The target was DNA polymerase III subunit delta from an Acidobacteriota bacterium.

Target sequence: MKLPKSSRALLYRAFSKVSEVARRRAPQTSGITVRQLSRSLKRGDVDPVYLVIGEEAFLRRKAIEALREIVDVEDDSSLAFQRIDGSVATMAEVLDAARSLPLFLPATDHPSHLVLVRSFDPGPAVDGELLAEYLDSPVGGTCLVFEAPKLDSRKAAAKLLSNHATRVNCQRIESAAEIRRWIENSADARGFSMAPEAIAYLLEMVGLELQQLNQELDKVELFATKGECMSSKDLERLLGRSRSYSVFELTDALVARQSDPAVQVLNRLLDDGEEPARLLAMVSWVIRQLITARDLAGRGCPERELLAQLGGRWNQRQLFIETAAECDLRIWEDLLVSCAESDVAVKMQRGPGSRGTLEGLCRRICGA

Starting minibinder sequence: MSEEERDKEDKEIFIEAMELAIELKKSQGDFDAAKIIERKLERLKNISDRDDFIEYKENVIDFLEDFMEKNS

This is the structural model for those sequences.
């Protein structure tokens, strides 16, 4: 069925209203998201200088991939793309590279030259003066990109970039609500959707690491029927060694601090062939939710907002808040350190010790 | 205007946009895309909790903005 012309006019008016609602969002203080960057680049809105900044390496990689597409390069040997080691290069060398554009080549409506400064480390005060001169008159046709996990904001060059470059926010996503949004957006882009309980299953199985979450979504995409809404049972079938109810049963027992049930479920999962490292990730996820709940509650966060920040199934989140209050934050933090120590022990392939190590962690969460 | 009235207006805006987006995708023969939008619309209509709505609307806006870009 084709839309008549009047229906297309209605479509444009409705989407204009959506844009008005979107403009009411709180201003972003840490820059644009990678998603927003990708949208602007597809529109042909390319800025002369970018700062790709944040501790999340997965997001920095995705931002750089999106920026590389504007110059249509397929490998790193192209003259259109220059990669500079920002930990050793001087600002003068960076700006010389940015200015070394073959200006006689066709320059159209977007840059033909991308200069990527990896691991940027701002230098002495003279670097700020050089950068300021460049920012006043950027070279047409060049897209200059500075990438770093963090910057010393006391340095002149760092201040200039933070204030004048287009910042791409690559910070770790700490909010479960933001991770759920990221998962939903990623599934949408892949041509399928996910039920809320499927999202909860994925988070409880994998945790909050975007690289690993992306790898699991890649697997789902290979087998999902386009347009399908994935249930937790669908993910169980496509991805998991662990059935969704067993994952929920383990995390439920841990959050309820039911020591013997938690150990029984843990041992059943081990007997069913689940890898000890994956089970440790599930246990660590529970502790991280307890830490988040305890910390936010201690800072006076309203319960409604706190519930939105927690991962897991909706009905489980109230229990996270209640259980987290039973111990001081430091106790939960010490348990997370124990998880990191146990991760080393599990990865050193100590077979019988892995079961005992995991049992001990479960009992300690539960107060034994 | 109260926040409840604003939320109701925003929800109505999203519903209208999604219904029209579904019609567009069906007219193009892209029934898989239409099905995704239909499921999002059904979820949006069934949300009764305000906090759930506030969270889900962020994905809805992201989706509709992407839809506008791809179909402009």
């Amino acid at each position: 069925m084709k839309l008549p012309k009047s229906s297309r006019a209605l479509l444009y008016r409705a989407f204009s209203k959506v844009s008005e609602v979107a403009r009411r969002r709180a201003p972003q203080t840490s820059g644009i998201t990678v998603r927003q960057l990708s949208r602007s680049l597809k529109r042909g809105d390319v800025d002369p200088v970018y700062l790709v900044i944040g501790e999340e390496a997965f997001l920095r990689r995705k931002a750089i991939e999106a920026l590389r597409e504007i110059v249509d390069v397929e490998d790193d040997s192209s003259l259109a793309f220059q990669r500079i080691d920002g930990s050793v290069a001087t600002m003068a060398e960076v700006l010389d590279a940015a200015r070394s554009l073959p200006l006689f080549l066709p320059a159209t409506d977007h840059p033909s030259h991308l200069v990527l400064v990896r691991s940027f480390d701002p230098g002495p005060a003279v670097d700020g003066e050089l950068l300021a001169e460049y920012l006043d008159s950027p070279v047409g046709g060049t897209c200059l990109v500075f990438e770093a996990p963090k910057l010393d904001s006391r340095k002149a060059a760092a201040k200039l970039l933070s204030n004048h470059a287009t910042r791409v926010n690559c910070q770790r996503i700490e909010s479960a609500a933001e991770i759920r949004r990221w998962i939903e957006n990623s599934a949408d882009a892949r041509g399928f959707s996910m039920a809320p309980e499927a999202i909860a299953y994925l988070l409880e199985m994998v945790g909050l690491e975007l690289q690993q979450l992306n790898q699991e979504l890649d697997k789902v995409e290979l087998f999902a029927t386009k347009g399908e809404c994935m249930s937790s049972k669908d993910l169980e079938r496509l991805l998991g060694r662990s059935r969704s109810y067993s994952v929920f049963e383990l995390t439920d027992a841990l959050v309820a601090r039911q020591s013997d049930p938690a150990v029984q479920v843990l041992n059943r999962l081990l007997d069913d062939g689940e890898e000890p490292a994956r089970l440790l990730a599930m246990v660590s996820w529970v502790i991280r939710q307890l830490i988040t709940a305890r910390d936010l509650a201690g800072r006076g966060c309203p319960e409604r907002e706190l519930l939105a920040q927690l991962g897991g199934r909706w009905n489980q989140r109230q229990l996270f808040i209640e259980t987290a209050a039973e111990c001081d934050l430091r106790i939960w933090e010490d348990l997370l350190v124990s998880c990191a120590e146990s991760d080393v022990a599990v990865k050193m392939q100590r077979g019988p010790g892995s079961r005992g190590t995991l049992e001990g962690l479960c009992r300690r969460i539960c107060g034994a | 205007m109260s926040e409840e009235e604003r939320d109701k207006e925003d929800k109505e805006i999203f519903i209208e946009a999604m219904e029209l987006a579904i019609e567009l995708k069906k007219s193009q023969g892209d029934f898989d895309a239409a099905k995704i939008i239909e499921r999002k619309l059904e979820r949006l209509k069934n949300i009764s909790d305000r906090d759930d709505f506030i969270e889900y609307k962020e994905n809805v806006i992201d989706f509709l903005e992407d839809f506008m870009e791809k179909n402009s």

All structures and binding outcomes below are predictions drawn from computed models of the interface, not measurements.

## Variant 1: S27V

With S27V, the binder was predicted to bind about as tightly as the starting design, which remained the template for the next replacement. In binder helix 1, S27 lay against target M1, and valine extended that contact to K2 and L3. Touching more of the target's N-terminus brought no evident benefit.

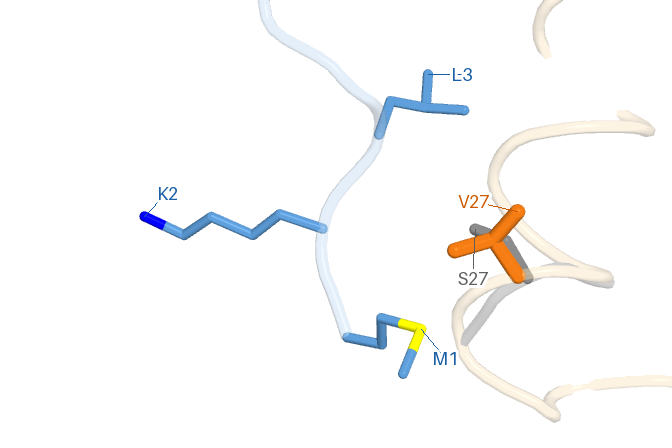
S27V beside target M1, K2 and L3, with the old side chain in gray, the new one in orange and target residues in blue. Throughout, dashed lines are the polar contacts of just the one model drawn; the text goes by what most predictions agree on, which may be fewer bonds.

## Variant 2: I13K

The I13K variant was predicted to lose much of its affinity and was discarded. I13, in helix 1, had packed against target K17 and V18, whereas the lysine variant could not be placed reliably. A positive charge was probably poorly suited to a site between a valine and another lysine.

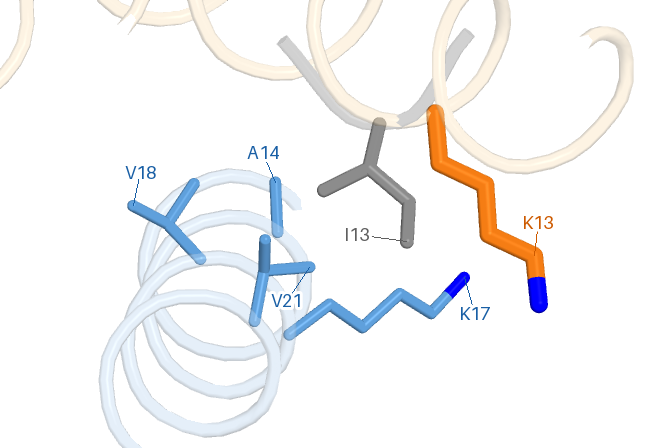
I13K overlaid on the template's pose, with target A14, K17, V18 and V21.

## Variant 3: D32Y

Prediction classed D32Y as strongly affinity-reducing, and the template was kept. D32, in helix 2, had rested against target K226. The variant yielded no dependable binding geometry, so a preference for a small, acidic side chain near that lysine remained an inference.

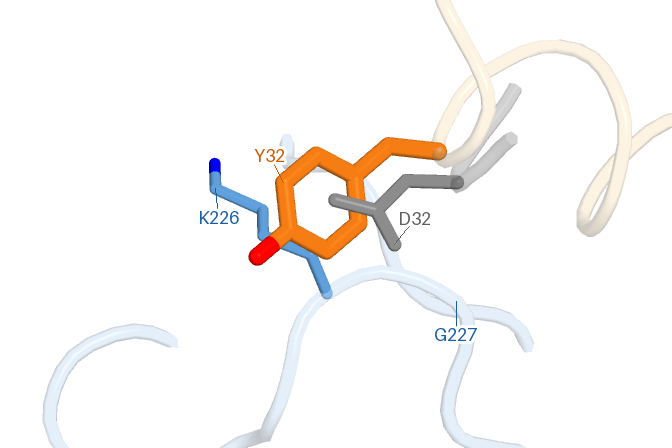
D32Y with target K226 and G227.

## Variant 4: I36L

With I36L, the binder was predicted to bind more tightly, and this variant became the template. Both side chains reached from helix 2 to target loop residues G191 and F192, but leucine touched S193 in place of G227. Nearby, binder K35 and R39 gained salt bridges to target E228, and binder K40 packed against target D188. Moving the side-chain branch away from the backbone may have let the helix settle better against these loops.

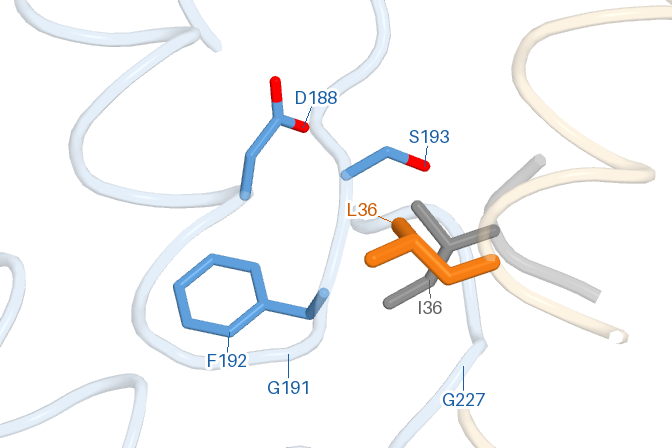
I36L with target D188, G191, F192, S193 and G227.

## Variant 5: E3K

The E3K variant was expected to retain roughly the template's affinity and was not adopted. E3, in helix 1, had no persistent target partner. Lysine brought a like charge near target R304, apparently at little cost in this peripheral position.

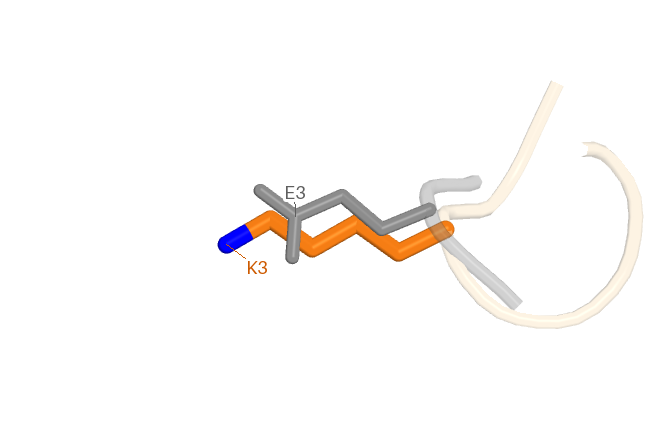
E3K, with no target residue close enough to be drawn.

## Variant 6: A17W

A17W was computed to be strongly affinity-reducing and was rejected. The methyl group of A17, in helix 1, had sat against target F15. With tryptophan no reliable complex emerged, suggesting that this closely packed site had no room for an indole ring.

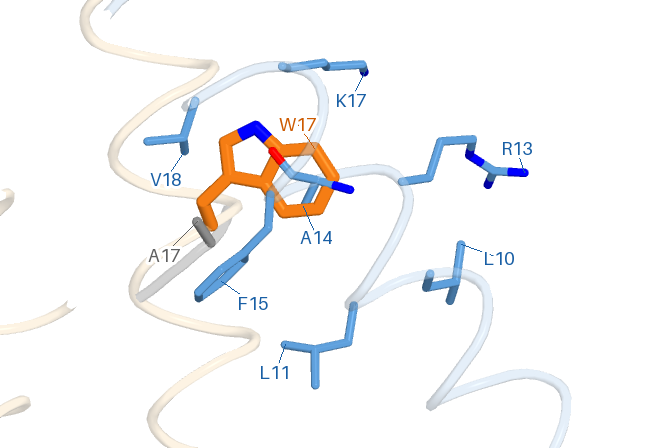
A17W overlaid on the template's pose, among target residues including L11, A14, F15 and V18.

## Variant 7: R50E

With R50E, the binder was predicted to bind more loosely, so arginine was retained. R50, in helix 3, had been close to the similarly charged target R304. Glutamate packed against R304 and formed a salt bridge with it, while binder E3 also paired with R304 and binder D49 gained packing and a hydrogen bond with target W314. These seemingly favorable contacts did not explain the decline.

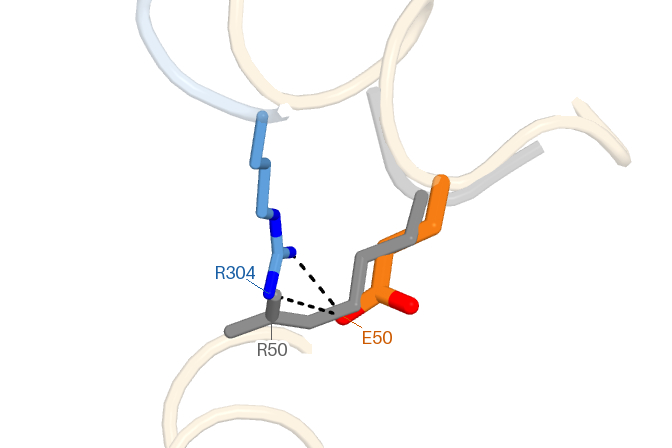
R50E with target R304.

## Variant 8: E65L

The E65L variant was predicted to keep about the same affinity, leaving the template unchanged. E65, in helix 3, had formed salt bridges with target R25 and R39. Leucine instead packed against target R39, and binder D62 lost its bridge to target R35. Nonpolar contact along the arginine side chain may have offset the missing charge pairs.

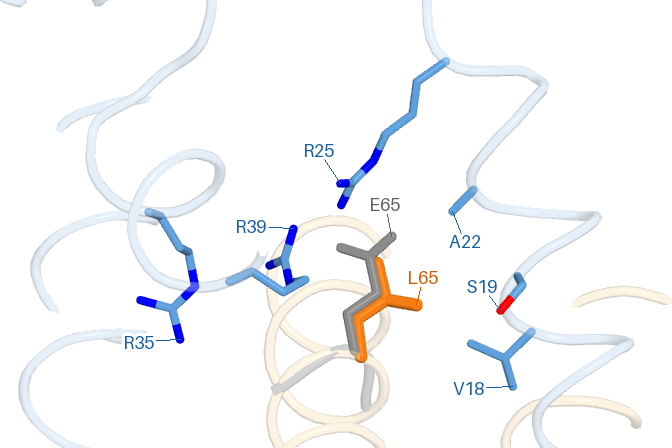
E65L with target V18, S19, A22, R25, R35 and R39.

## Variant 9: F63S

Modelling classed F63S as strongly affinity-reducing, and it was dropped. F63, in helix 3, had packed against target D188, whereas serine only grazed D188 and R35. Helix 1 contacts also shifted: binder D10 left target V21, and binder I13 exchanged target K17 for E20. Such distant changes suggested that the ring helped hold the binder's helices in position.

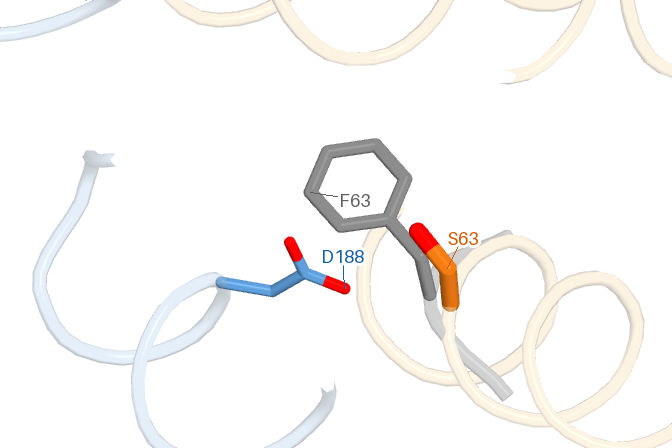
F63S with target D188.

## Variant 10: A21F

With A21F, predicted binding was far looser, and alanine was kept. A21, in helix 1, had only brushed target L11 and F15. Phenylalanine packed against both, and binder M68 gained contact with target V18, but binder A17 and L64 lost target F15 and binder E16 lost target A14. The ring probably made its own contacts by displacing its neighbors.

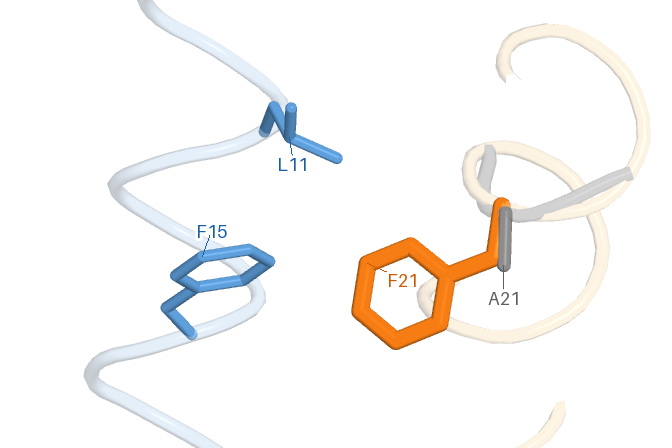
A21F with target L11 and F15.

## Variant 11: E16D

The E16D variant was expected to have about the template's affinity and was not carried forward. E16, in helix 1, had leaned on target A14, while the shorter aspartate made no lasting target contact. That interaction therefore seemed to contribute little.

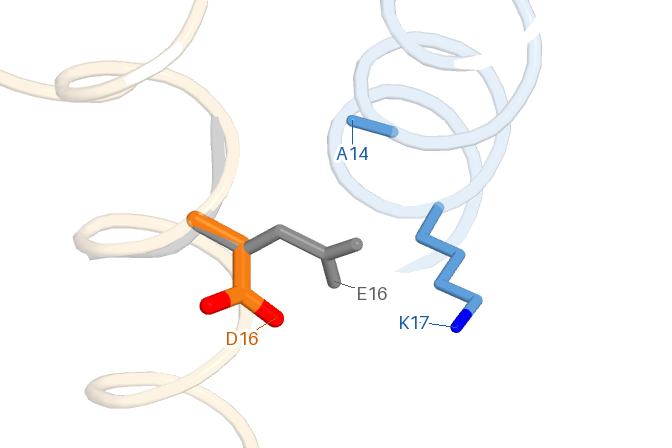
E16D with target A14 and K17.

## Variant 12: D66T

D66T was predicted to be strongly affinity-reducing and was discarded. D66, in helix 3, had formed salt bridges with target R35 and R39, and the threonine variant could not be positioned with confidence. A carboxylate appeared to matter much more here than at neighboring position 65, although threonine's poor helix propensity may also have contributed.

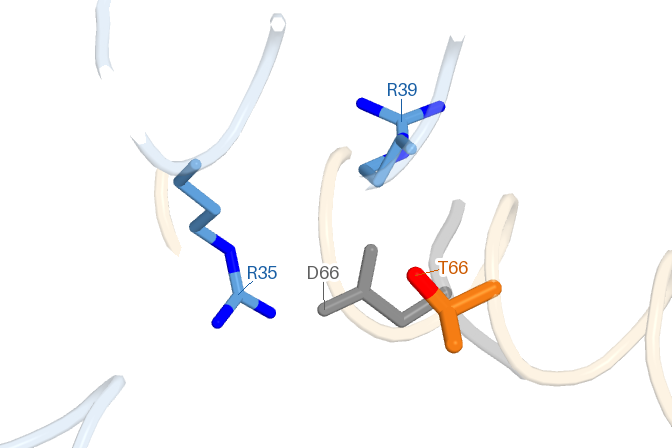
D66T with target R35 and R39.

## Variant 13: L36F

With L36F, the binder was modelled as binding far more loosely, so leucine stayed in helix 2. Phenylalanine preserved the contacts with target G191, F192 and S193 and added D188 and G227. Binder K35 lost its packing against target G227, and both K35 and binder R39 lost their salt bridges to target E228, although R39 made other contacts with that loop. The site seemed to require a particular shape, with extra bulk disturbing the surrounding fit.

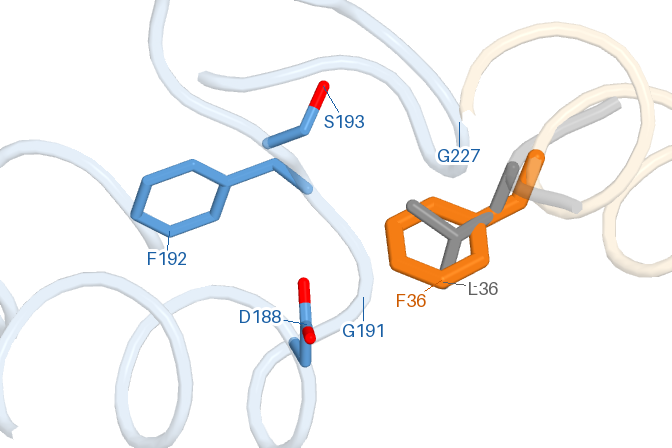
L36F with target D188, G191, F192, S193 and G227.

## Variant 14: D52W

The D52W variant was predicted to suffer a large loss of affinity and was rejected. D52, in helix 3, had been in marginal contact with target W314, and tryptophan found no stable partner. Salt bridges from binder D51 to target R304 and from binder R39 to target E228 disappeared. The effect was probably indirect, perhaps through a change at the start of helix 3, where aspartate is generally stabilizing.

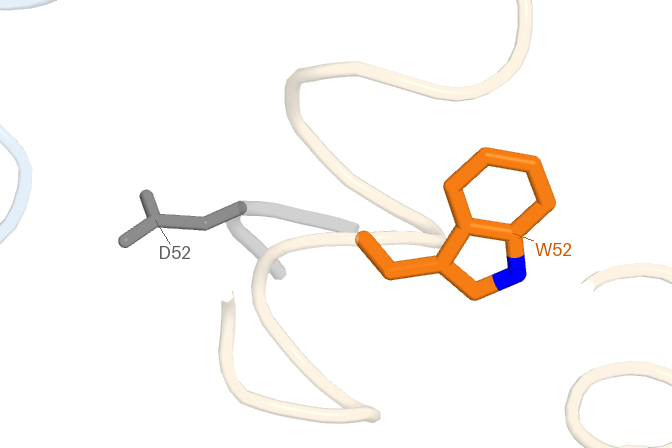
D52W with the earlier binder overlaid on the new pose and no target residue close enough to be drawn.

## Variant 15: K35S

K35S was computed to be affinity-reducing, and the template was kept. K35, in helix 2, had packed against target G227 and paired with E228. Serine kept the G227 contact and hydrogen-bonded to its backbone, but the E228 bridge was lost, as was the one from binder R39. The long, positive lysine may have suited this loop better than a short hydroxyl side chain.

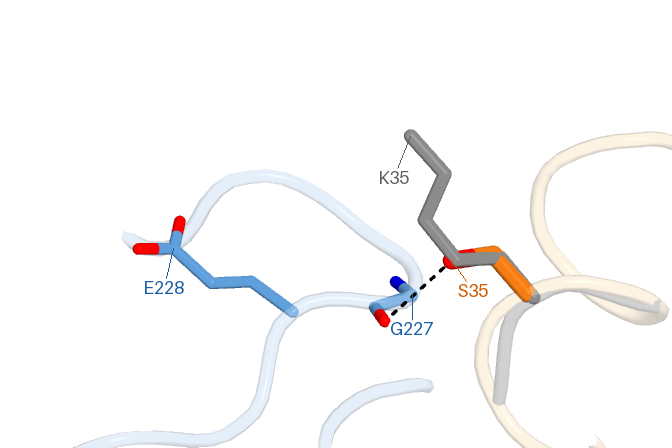
K35S with target G227 and E228.

## Variant 16: R39N

With R39N, the binder was predicted to bind more tightly, and the replacement joined I36L in the template. Binder R39, in helix 2, had formed a salt bridge with target E228. Asparagine instead hydrogen-bonded to the backbone of target G227 and packed against C229, while binder D49 and E55 gained contacts with target W314 and A177, respectively. The compact amide may have allowed a closer fit that outweighed the lost charge pair.

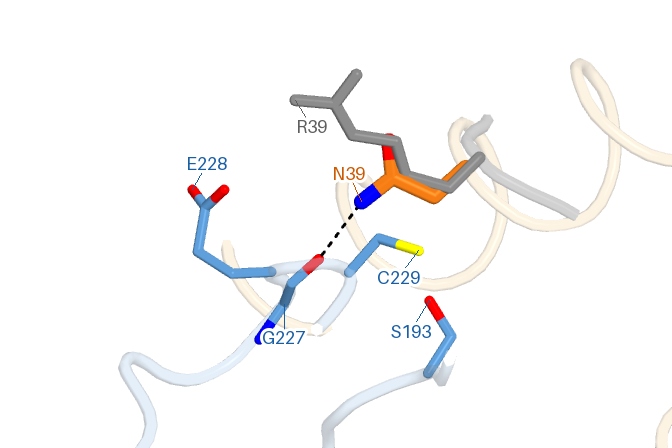
R39N with target S193, G227, E228 and C229.

## Variant 17: R43H

The R43H variant was predicted to lose affinity and was not adopted. Binder R43, in helix 2, had combined a salt bridge to target E184, a hydrogen bond to the M194 backbone and packing against P196. Histidine kept only the P196 contact, and binder D49 and D51 lost their packing against target W314. The shorter, mostly neutral side chain presumably lacked the reach and charge needed here.

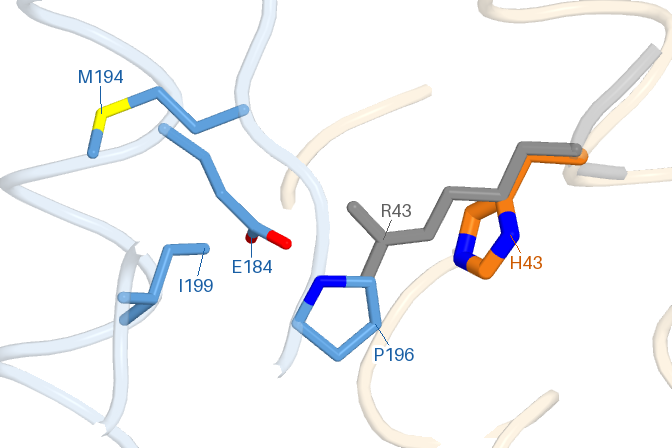
R43H with target E184, M194, P196 and I199.

## Final design and target preferences

The best design was I36L/R39N. It had a confidently modelled interface and was predicted to bind far better than the starting design.

Final sequence: MSEEERDKEDKEIFIEAMELAIELKKSQGDFDAAKLIENKLERLKNISDRDDFIEYKENVIDFLEDFMEKNS

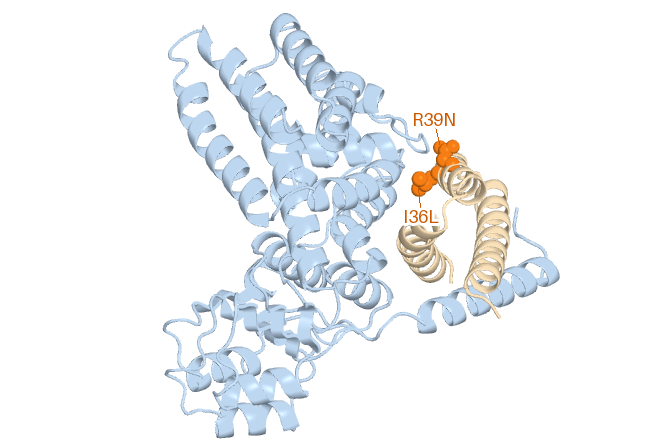
The final complex, with the target in pale blue, the binder in pale orange and the I36L/R39N side chains as orange spheres.

Along the target helix bearing L11, F15, V18 and V21, the predictions favored closely fitted nonpolar side chains. Binder I13 and the small A17 and A21 were all sensitive to replacement, and binder F14, L20, L64, F67 and M68 completed this surface in the model but were not varied.

Against the target loops at G191–P196 and K226–C229, the predictions favored a binder helix 2 with aspartate at 32, lysine at 35, leucine at 36, a short amide at 39 and arginine at 43. The final model had no salt bridge to target E228, even from binder K35, suggesting that shape and backbone hydrogen bonds counted for more than that pairing.

In helix 3, the predictions favored the aromatic F63 and a carboxylate at 66 facing target R35 and R39. Binder E55, E58 and D62, which were not varied, also paired with the target's arginine-rich surface. Binder positions 3, 16, 27 and 65 each tolerated the one replacement tried.

The predictions disfavored a positive charge at binder position 13, an acid at 50, and large aromatic rings at 17, 21, 32, 36 and 52. Overall, they favored side chains sized to their site, since added contacts alone did not reliably improve modelled binding.